# Designing an antibody Fv against a glutaredoxin-like protein

The surface covered by this antibody Fv centred on a helix of a glutaredoxin-like protein from Pezizales. It extended onto a neighbouring loop and strand and towards both ends of the target chain.

Target sequence: MHQTLVLFLRRLPIHITLYSRATCSLCDTARTELSQAWEKRPFEYAEVDVMKDDKWRVYEFDVPVIHVSRTIGEKGIEEGEKTRKLMHKFKAAEVVGVMEKVLSEGGVERKEGGVEDGRSY

Starting Fv: VH: QVKLVESGGGVVQPGRSLRLSCEASGFTVSEVIMHWVRQAPGKGLEWVAVIRPDGGETYYADSVKGRFTISRDNSKNTVFMQMDSLRAEDTAVYYCHRLLLFPPLVSDYWGQGTLVTVSS VL: DIQMTQSPSTLSASVGDRVTITCRASQFIGNYLAWYQQKPGKAPKLLIYKASNLHSGVPSRFSGSGSETHFTLTISSLQPDDVATYYCQELDVYPFTFGQGTKVEIK

Backbone model:
Amino acid sequence: MHQTLVLFLRRLPIHITLYSRATCSLCDTARTELSQAWEKRPFEYAEVDVMKDDKWRVYEFDVPVIHVSRTIGEKGIEEGEKTRKLMHKFKAAEVVGVMEKVLSEGGVERKEGGVEDGRSY
Amino acid sequence: QVKLVESGGGVVQPGRSLRLSCEASGFTVSEVIMHWVRQAPGKGLEWVAVIRPDGGETYYADSVKGRFTISRDNSKNTVFMQMDSLRAEDTAVYYCHRLLLFPPLVSDYWGQGTLVTVSS
Amino acid sequence: DIQMTQSPSTLSASVGDRVTITCRASQFIGNYLAWYQQKPGKAPKLLIYKASNLHSGVPSRFSGSGSETHFTLTISSLQPDDVATYYCQELDVYPFTFGQGTKVEIK
Repeated sequence: MHQTLVLFLRRLPIHITLYSRATCSLCDTARTELSQAWEKRPFEYAEVDVMKDDKWRVYEFDVPVIHVSRTIGEKGIEEGEKTRKLMHKFKAAEVVGVMEKVLSEGGVERKEGGVEDGRSY
Repeated sequence: QVKLVESGGGVVQPGRSLRLSCEASGFTVSEVIMHWVRQAPGKGLEWVAVIRPDGGETYYADSVKGRFTISRDNSKNTVFMQMDSLRAEDTAVYYCHRLLLFPPLVSDYWGQGTLVTVSS
Repeated sequence: DIQMTQSPSTLSASVGDRVTITCRASQFIGNYLAWYQQKPGKAPKLLIYKASNLHSGVPSRFSGSGSETHFTLTISSLQPDDVATYYCQELDVYPFTFGQGTKVEIK
């Protein structure tokens, strides 16, 4: 009973947004590196096409860009100074390192052991 | 083109050992999670084991824990399953399975399977 | 370990019928559930992931629903090509347990 309630509300502690555009070979490489990072340490994920969102058009010539942030509560994403960025080219190990930095800056990290904490299949 | 090919199945007596291989192409096995799944003749699917990237953390179904060992050889892009102390109930087709449910790169790849028969 | 209970064990229906297969988890698994189709002599293939997402190349007559502990796979209009055995699998915690399977046949 209590375990069911906990699992019902669980979000992964990190959210990563990929800012990309169509016809972008470096963006395809980034997705591959992100998939490898995800299998090591799972995270919440979204993509934004910078050509379809005026707010993010600033990244038009910088894609791929990722923002690495902590999740807050059920739906929130921590913004501002605590968000970390990687741009252009990055490796899975670098992504994992940034995730760990974000977690350590945000407070207590919980180590539950094994896959039960995340959804890396 | 992604491809998985299992080999090493055969007929063995109870208590003996076999080593299964899963050779992958189209991706690097050391960077991903790989599973073994088995199916006894006329029966359902049973998850058996997983190996994770990096340190190679491994997990097993209770039915095989202590007897089976999943491993990999990165130079051959191959995942192995060493099966010791085999029992009649281990008789099954063994599949290696690549499953990735990361939204931009959803992947589901299975080998053709290799038959292991444990019989007196 | 999580037990996955699938029902029915065998289902017989006519072409064009709506078919529903259910899967129940012994504990909360959120939406971490997949559905597979397996034809005789072949490896399984993924139909649905995360309870409701249709895998690429799977016909739109297949759909998945449910969350927490109760899940369904629906075929809106059964076709001859859908004769197969269907499995659910929880993907929440190791061991990733399969249901016992549902064999779908055409009358």

All structures and binding changes were computed by a structure prediction model, not measured. Residues are numbered sequentially along each chain, without an antibody numbering scheme.

## Design 1

Heavy-chain Ile33 to Tyr was paired with heavy-chain Pro53 to Val. Both old residues lay against target Glu39, and Ile33 also met target Tyr121. With these swaps introduced, the predicted verdict was weaker binding than at the start.

Tyr33 added a hydrogen bond to the target's Glu39 backbone, but heavy-chain Arg52 lost its own, and position 33 lost Tyr121. This may have been a poor exchange, though neither swap was isolated.

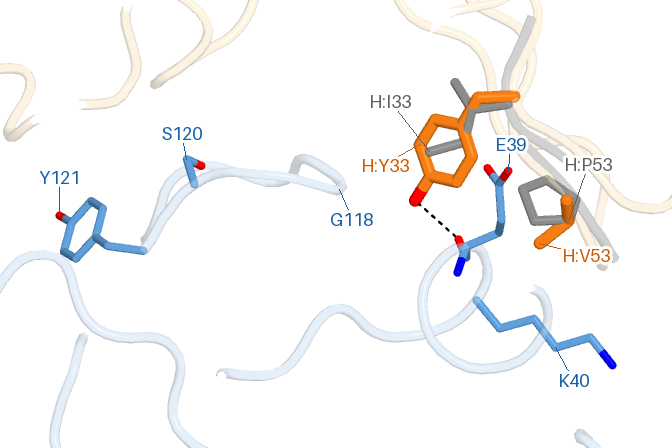
Heavy-chain Ile33 to Tyr and Pro53 to Val near target Glu39, Lys40 and Tyr121, with old side chains gray, new ones orange and target residues blue. Each close-up shows one of several predicted models, with close polar atoms joined by dashes; the text counts only contacts that most of the models share.

## Design 2

Heavy-chain Arg52 to Leu came with heavy-chain Phe102 to Leu. The arginine had bonded to the target's Glu39 backbone, while the phenylalanine nestled among target Leu34, Ser35, Trp38, Phe43 and Tyr45. Evaluated against the start, the pair drew a strongly unfavorable prediction.

The Fv could no longer be placed reliably. Leucine perhaps underfilled the aromatic patch, although losing Arg52 could also have mattered.

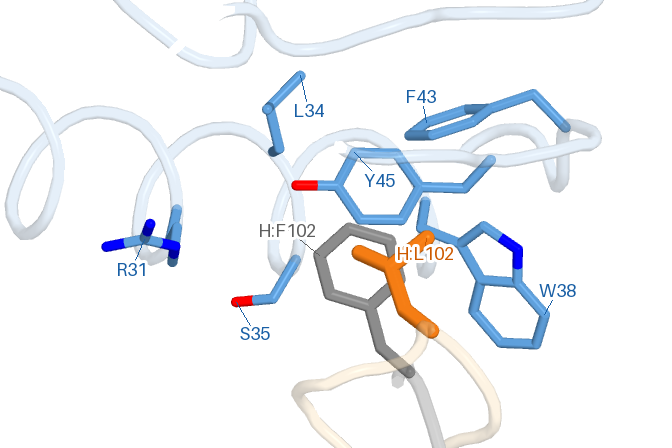
Heavy-chain Phe102 to Leu near target Leu34, Trp38, Phe43 and Tyr45.

## Design 3

The heavy-chain swaps were Glu31 to Lys and Leu100 to Asn. Glu31 had touched target Gln36, and Leu100 target Trp38 and Glu39. With both in place, the Fv was predicted to bind better, and this became the best design so far.

Asn100 hydrogen-bonded to target Ser35, through both backbone and side chain, and to Glu39, while Lys31 only grazed the helix. An amide probably suited these polar neighbours better than leucine, but the gain belonged to the pair.

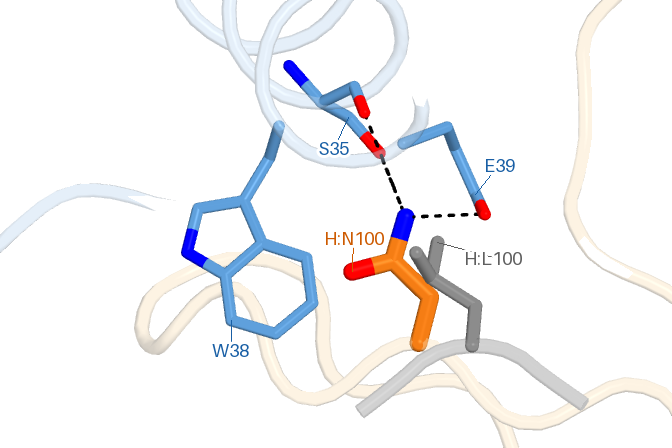
Heavy-chain Leu100 to Asn beside target Ser35, Trp38 and Glu39.

## Design 4

Heavy-chain Leu101 to Asn changed a residue that just brushed target Trp38. The computed verdict was a large impairment relative to design 3.

Asn101 made similarly faint contact, yet the Fv shifted on the target. Leucine may have supported the shape of its loop.

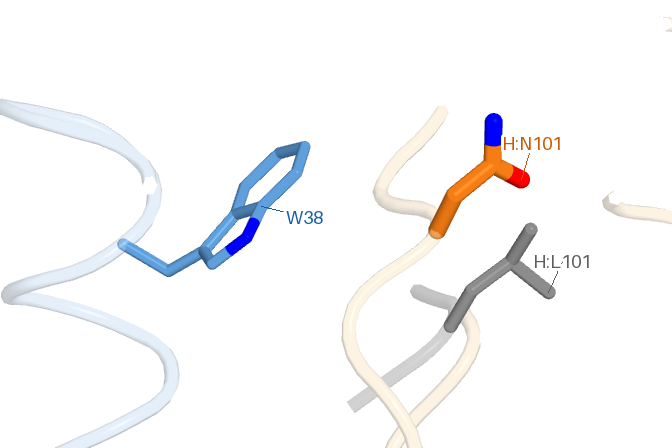
Heavy-chain Leu101 to Asn beside target Trp38.

## Design 5

Heavy-chain Asp54 to Tyr and Arg98 to Asp replaced the salt-bridge partners of target Lys40 and Glu39, respectively. The predicted effect on binding was neutral, so design 3 stayed.

Tyr54 rested against Lys40, and Asp98 put negative charge near Glu39. New light-chain contacts with target Gly118 and Tyr121 may have offset the lost bridges.

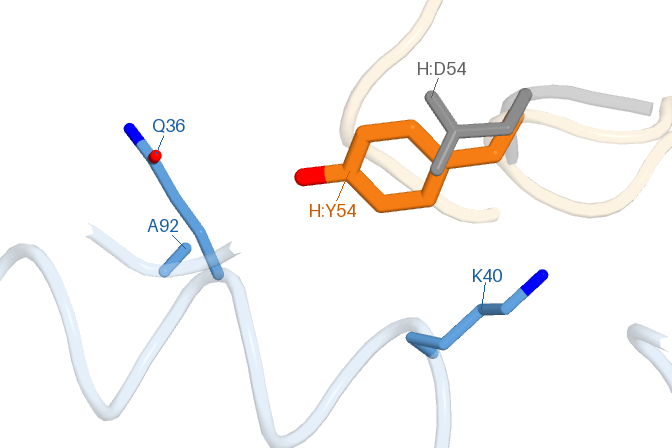
Heavy-chain Asp54 to Tyr near target Gln36 and Lys40, with the old binder overlaid on the new pose.

## Design 6

Light-chain Phe96 to Tyr added a hydroxyl to a ring touching target Tyr121. The modelled Fv bound about as well as design 3, which was retained.

Tyr96 found no lasting partner, suggesting that the old contact contributed little.

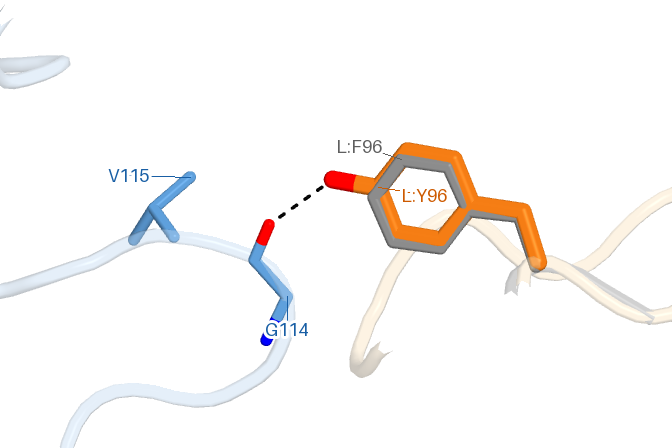
Light-chain Phe96 to Tyr near target Gly114 and Val115, with the old binder overlaid on the new pose.

## Design 7

Heavy-chain Ser107 to Val altered a residue with no stable target contact. The predicted verdict was improvement, making this the best design so far.

Val107 also stayed off the target, but heavy-chain Arg52 regained its bond to the target's Glu39 backbone. The branched side chain may have acted indirectly by steadying the third heavy-chain loop, CDR-H3.

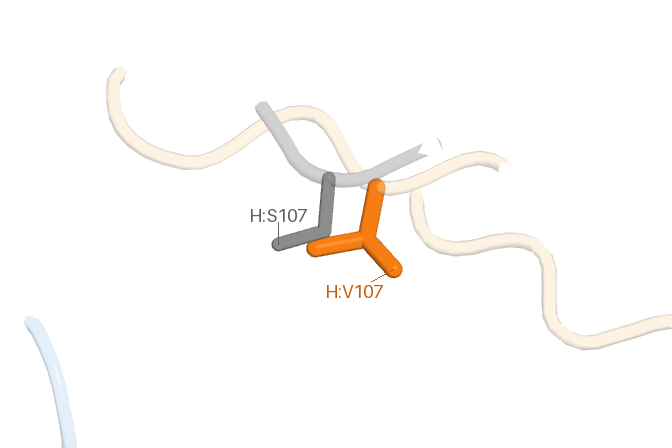
Heavy-chain Ser107 to Val, with no target residue near enough to draw.

## Design 8

Light-chain Phe96 to Asn removed a ring that now lay against target Ser120. Against design 7, the computed call was neutral, and the swap was dropped.

Asn96 hydrogen-bonded to Ser120. Taken with design 6, this suggested a tolerant position.

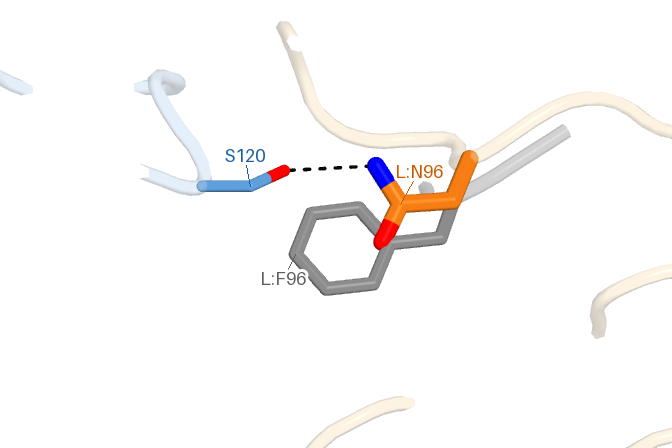
Light-chain Phe96 to Asn beside target Ser120.

## Design 9

Heavy-chain Asn100 to Lys replaced the amide bonded to target Ser35 and Glu39. With lysine in place, the Fv was expected to bind far worse than design 7.

Lys100 held no steady contact despite the acidic Glu39, and the Fv shifted, losing heavy-chain Arg52's bonds to the target backbone. Lysine was probably too long for a site that had accepted leucine and asparagine.

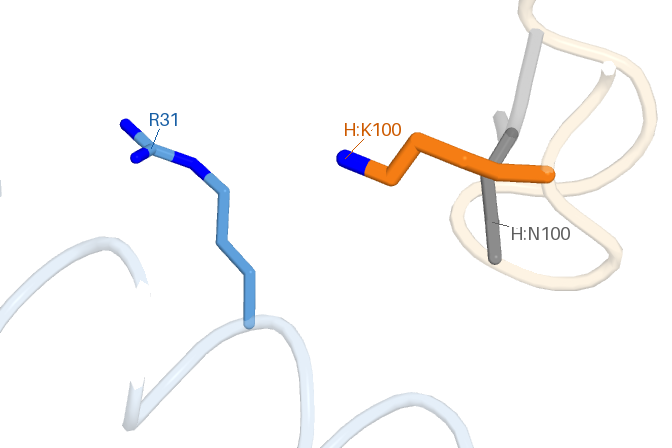
Heavy-chain Asn100 to Lys near target Arg31, with the old binder overlaid on the new pose.

## Design 10

Heavy-chain Pro53 to Leu accompanied heavy-chain Arg98 to Asp. The proline had touched target Glu39 and Lys40, and the arginine had bridged to Glu39. The predicted verdict was impairment relative to design 7.

Leu53 kept proline's contacts, while Asp98 again faced a like charge. Repulsion may have contributed, but design 5 had tolerated it, so the loss of proline's rigidity was also a suspect.

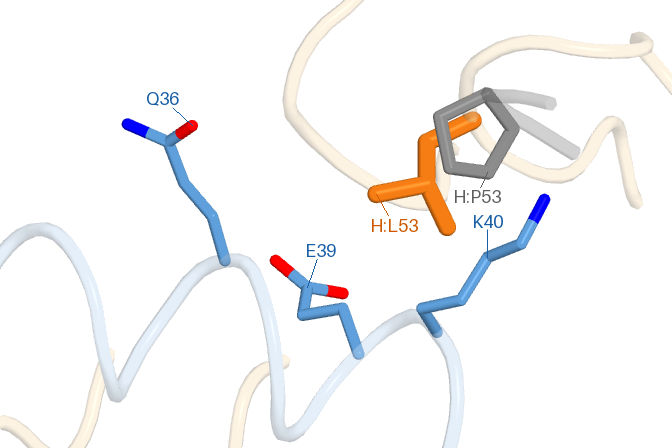
Heavy-chain Pro53 to Leu near target Gln36, Glu39 and Lys40.

## Design 11

Heavy-chain Asp54 to Leu joined light-chain Tyr94 to Trp. In design 7, Asp54 only skimmed target Lys40, and Tyr94 leaned on target Val115. The computed call on the pair was unfavorable.

Leu54 lay against Lys40 and Trp94 reached target Asp117 and Ser120, while heavy-chain Arg52 lost its bond to target Glu39. These mixed changes did not clearly explain the decline.

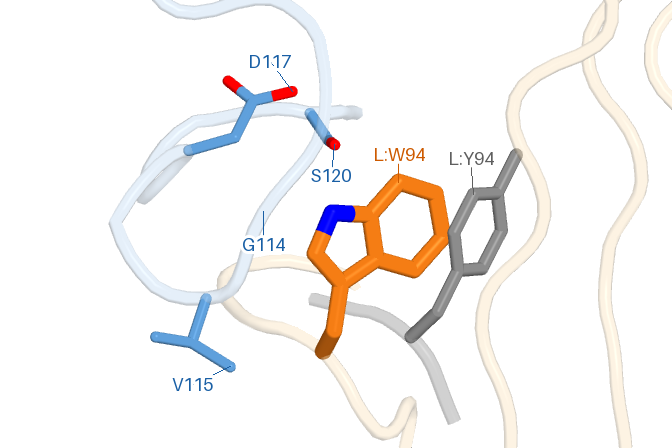
Light-chain Tyr94 to Trp near target Val115, Asp117 and Ser120.

## Design 12

Heavy-chain Phe102 to Arg exchanged the ring lying among target Leu34, Trp38, Phe43 and Tyr45 for a charged group. With this swap alone, predicted binding fell far below that of design 7.

No reliable arrangement of the complex emerged. The largely hydrophobic patch probably could not accommodate a charge in place of the ring.

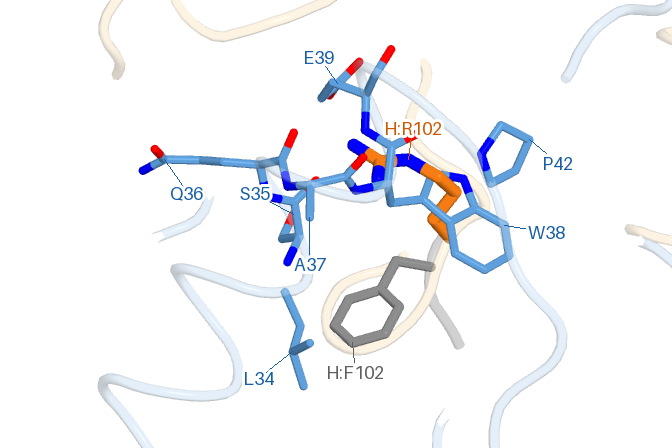
Heavy-chain Phe102 to Arg near target Leu34, Ser35 and Trp38, with the variant overlaid on the earlier pose.

## Design 13

The heavy-chain swaps were Phe102 to Val, at that same patch, and Leu105 to Ile, which changed a neighbour of target Arg31. The predicted verdict was a large impairment, leaving design 7 ahead.

The Fv's placement was again uncertain. Valine was probably too small to replace the ring, although Ile105's share could not be separated.

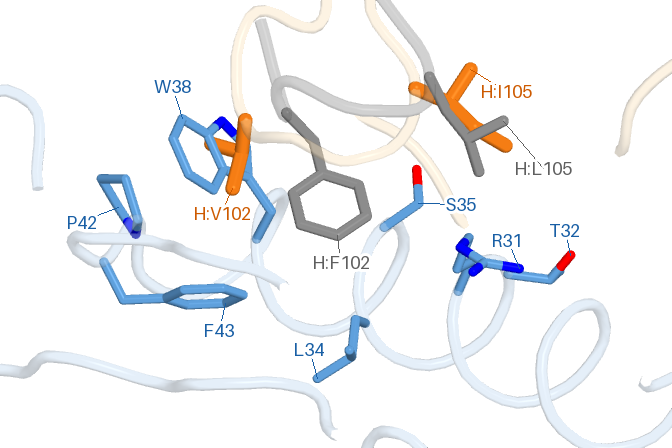
Heavy-chain Phe102 to Val and Leu105 to Ile near target Arg31, Trp38 and Phe43, with the variant overlaid on the earlier pose.

## Design 14

Heavy-chain Val106 to Pro came with light-chain Tyr32 to Ser. The valine had no lasting target contact, while the tyrosine touched target Leu12. The computed call was favorable, and this became the best design so far.

Neither new residue steadily engaged the target, so contacts did not explain the gain. Proline may have stiffened CDR-H3, or serine may have relieved crowding.

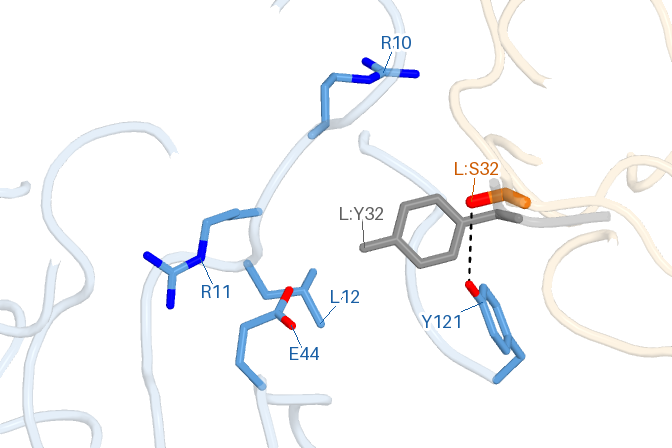
Light-chain Tyr32 to Ser near target Arg10, Leu12 and Tyr121.

## Design 15

Light-chain Gly30 to Tyr enlarged a residue that had scarcely reached target Phe8 and Arg10. With tyrosine in place, expected binding roughly matched design 14, which was kept.

Tyr30 spread over target Phe8, Leu9 and Arg10, but contacts lost elsewhere with target Val115 perhaps cancelled any benefit.

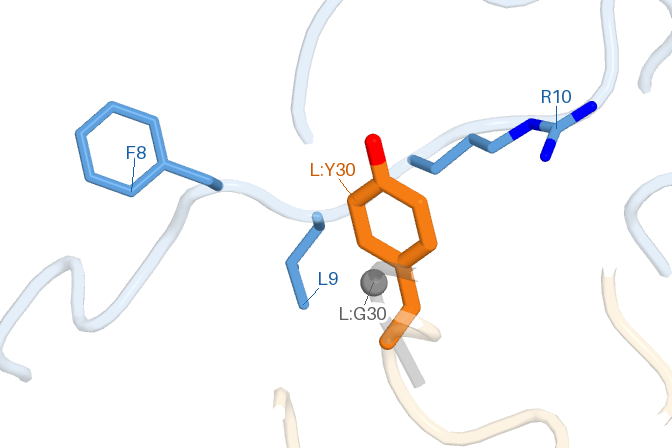
Light-chain Gly30 to Tyr beside target Phe8, Leu9 and Arg10.

## Design 16

Heavy-chain Asp54 to Gln neutralized a residue that bridged to target Lys40 in design 14. The predicted verdict was essentially no change, and the swap was not kept.

Gln54 still lay against Lys40, suggesting that the salt bridge was dispensable.

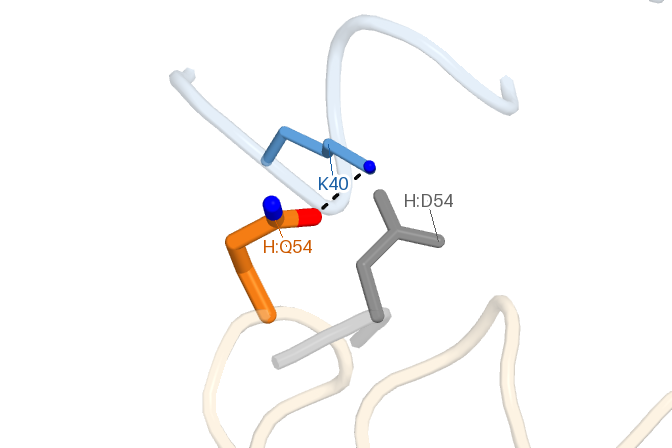
Heavy-chain Asp54 to Gln beside target Lys40.

## What the predictions favored

Design 14 was best overall, with far better predicted binding than the start and a confidently modelled interface. It carried heavy-chain Glu31 to Lys, Leu100 to Asn, Val106 to Pro and Ser107 to Val, plus light-chain Tyr32 to Ser.

Final Fv: VH: QVKLVESGGGVVQPGRSLRLSCEASGFTVSKVIMHWVRQAPGKGLEWVAVIRPDGGETYYADSVKGRFTISRDNSKNTVFMQMDSLRAEDTAVYYCHRLNLFPPLPVDYWGQGTLVTVSS VL: DIQMTQSPSTLSASVGDRVTITCRASQFIGNSLAWYQQKPGKAPKLLIYKASNLHSGVPSRFSGSGSETHFTLTISSLQPDDVATYYCQELDVYPFTFGQGTKVEIK

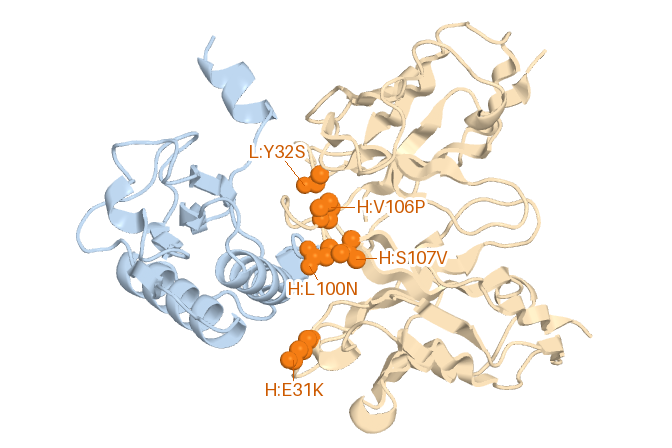
The final complex, with the target pale blue, the binder pale orange and side chains changed from the start as orange spheres.

The predictions favored a heavy-chain grip on the target helix. It used an aromatic ring at 102 for the patch around target Trp38, and a short hydrogen-bonding side chain at 100 for target Ser35 and Glu39. Heavy-chain Ile33, Arg52, Pro53 and Arg98 surrounded target Glu39 and Lys40. Nonpolar residues were preferred at heavy-chain 101 and 107, probably for loop support, while heavy-chain 54 and light-chain 30 and 96 tolerated some variety without gain.

The models argued most strongly against replacing heavy-chain Phe102, putting lysine at heavy-chain 100 or putting asparagine at heavy-chain 101. More tentatively, since it was only changed in pairs, they also favored keeping heavy-chain Pro53.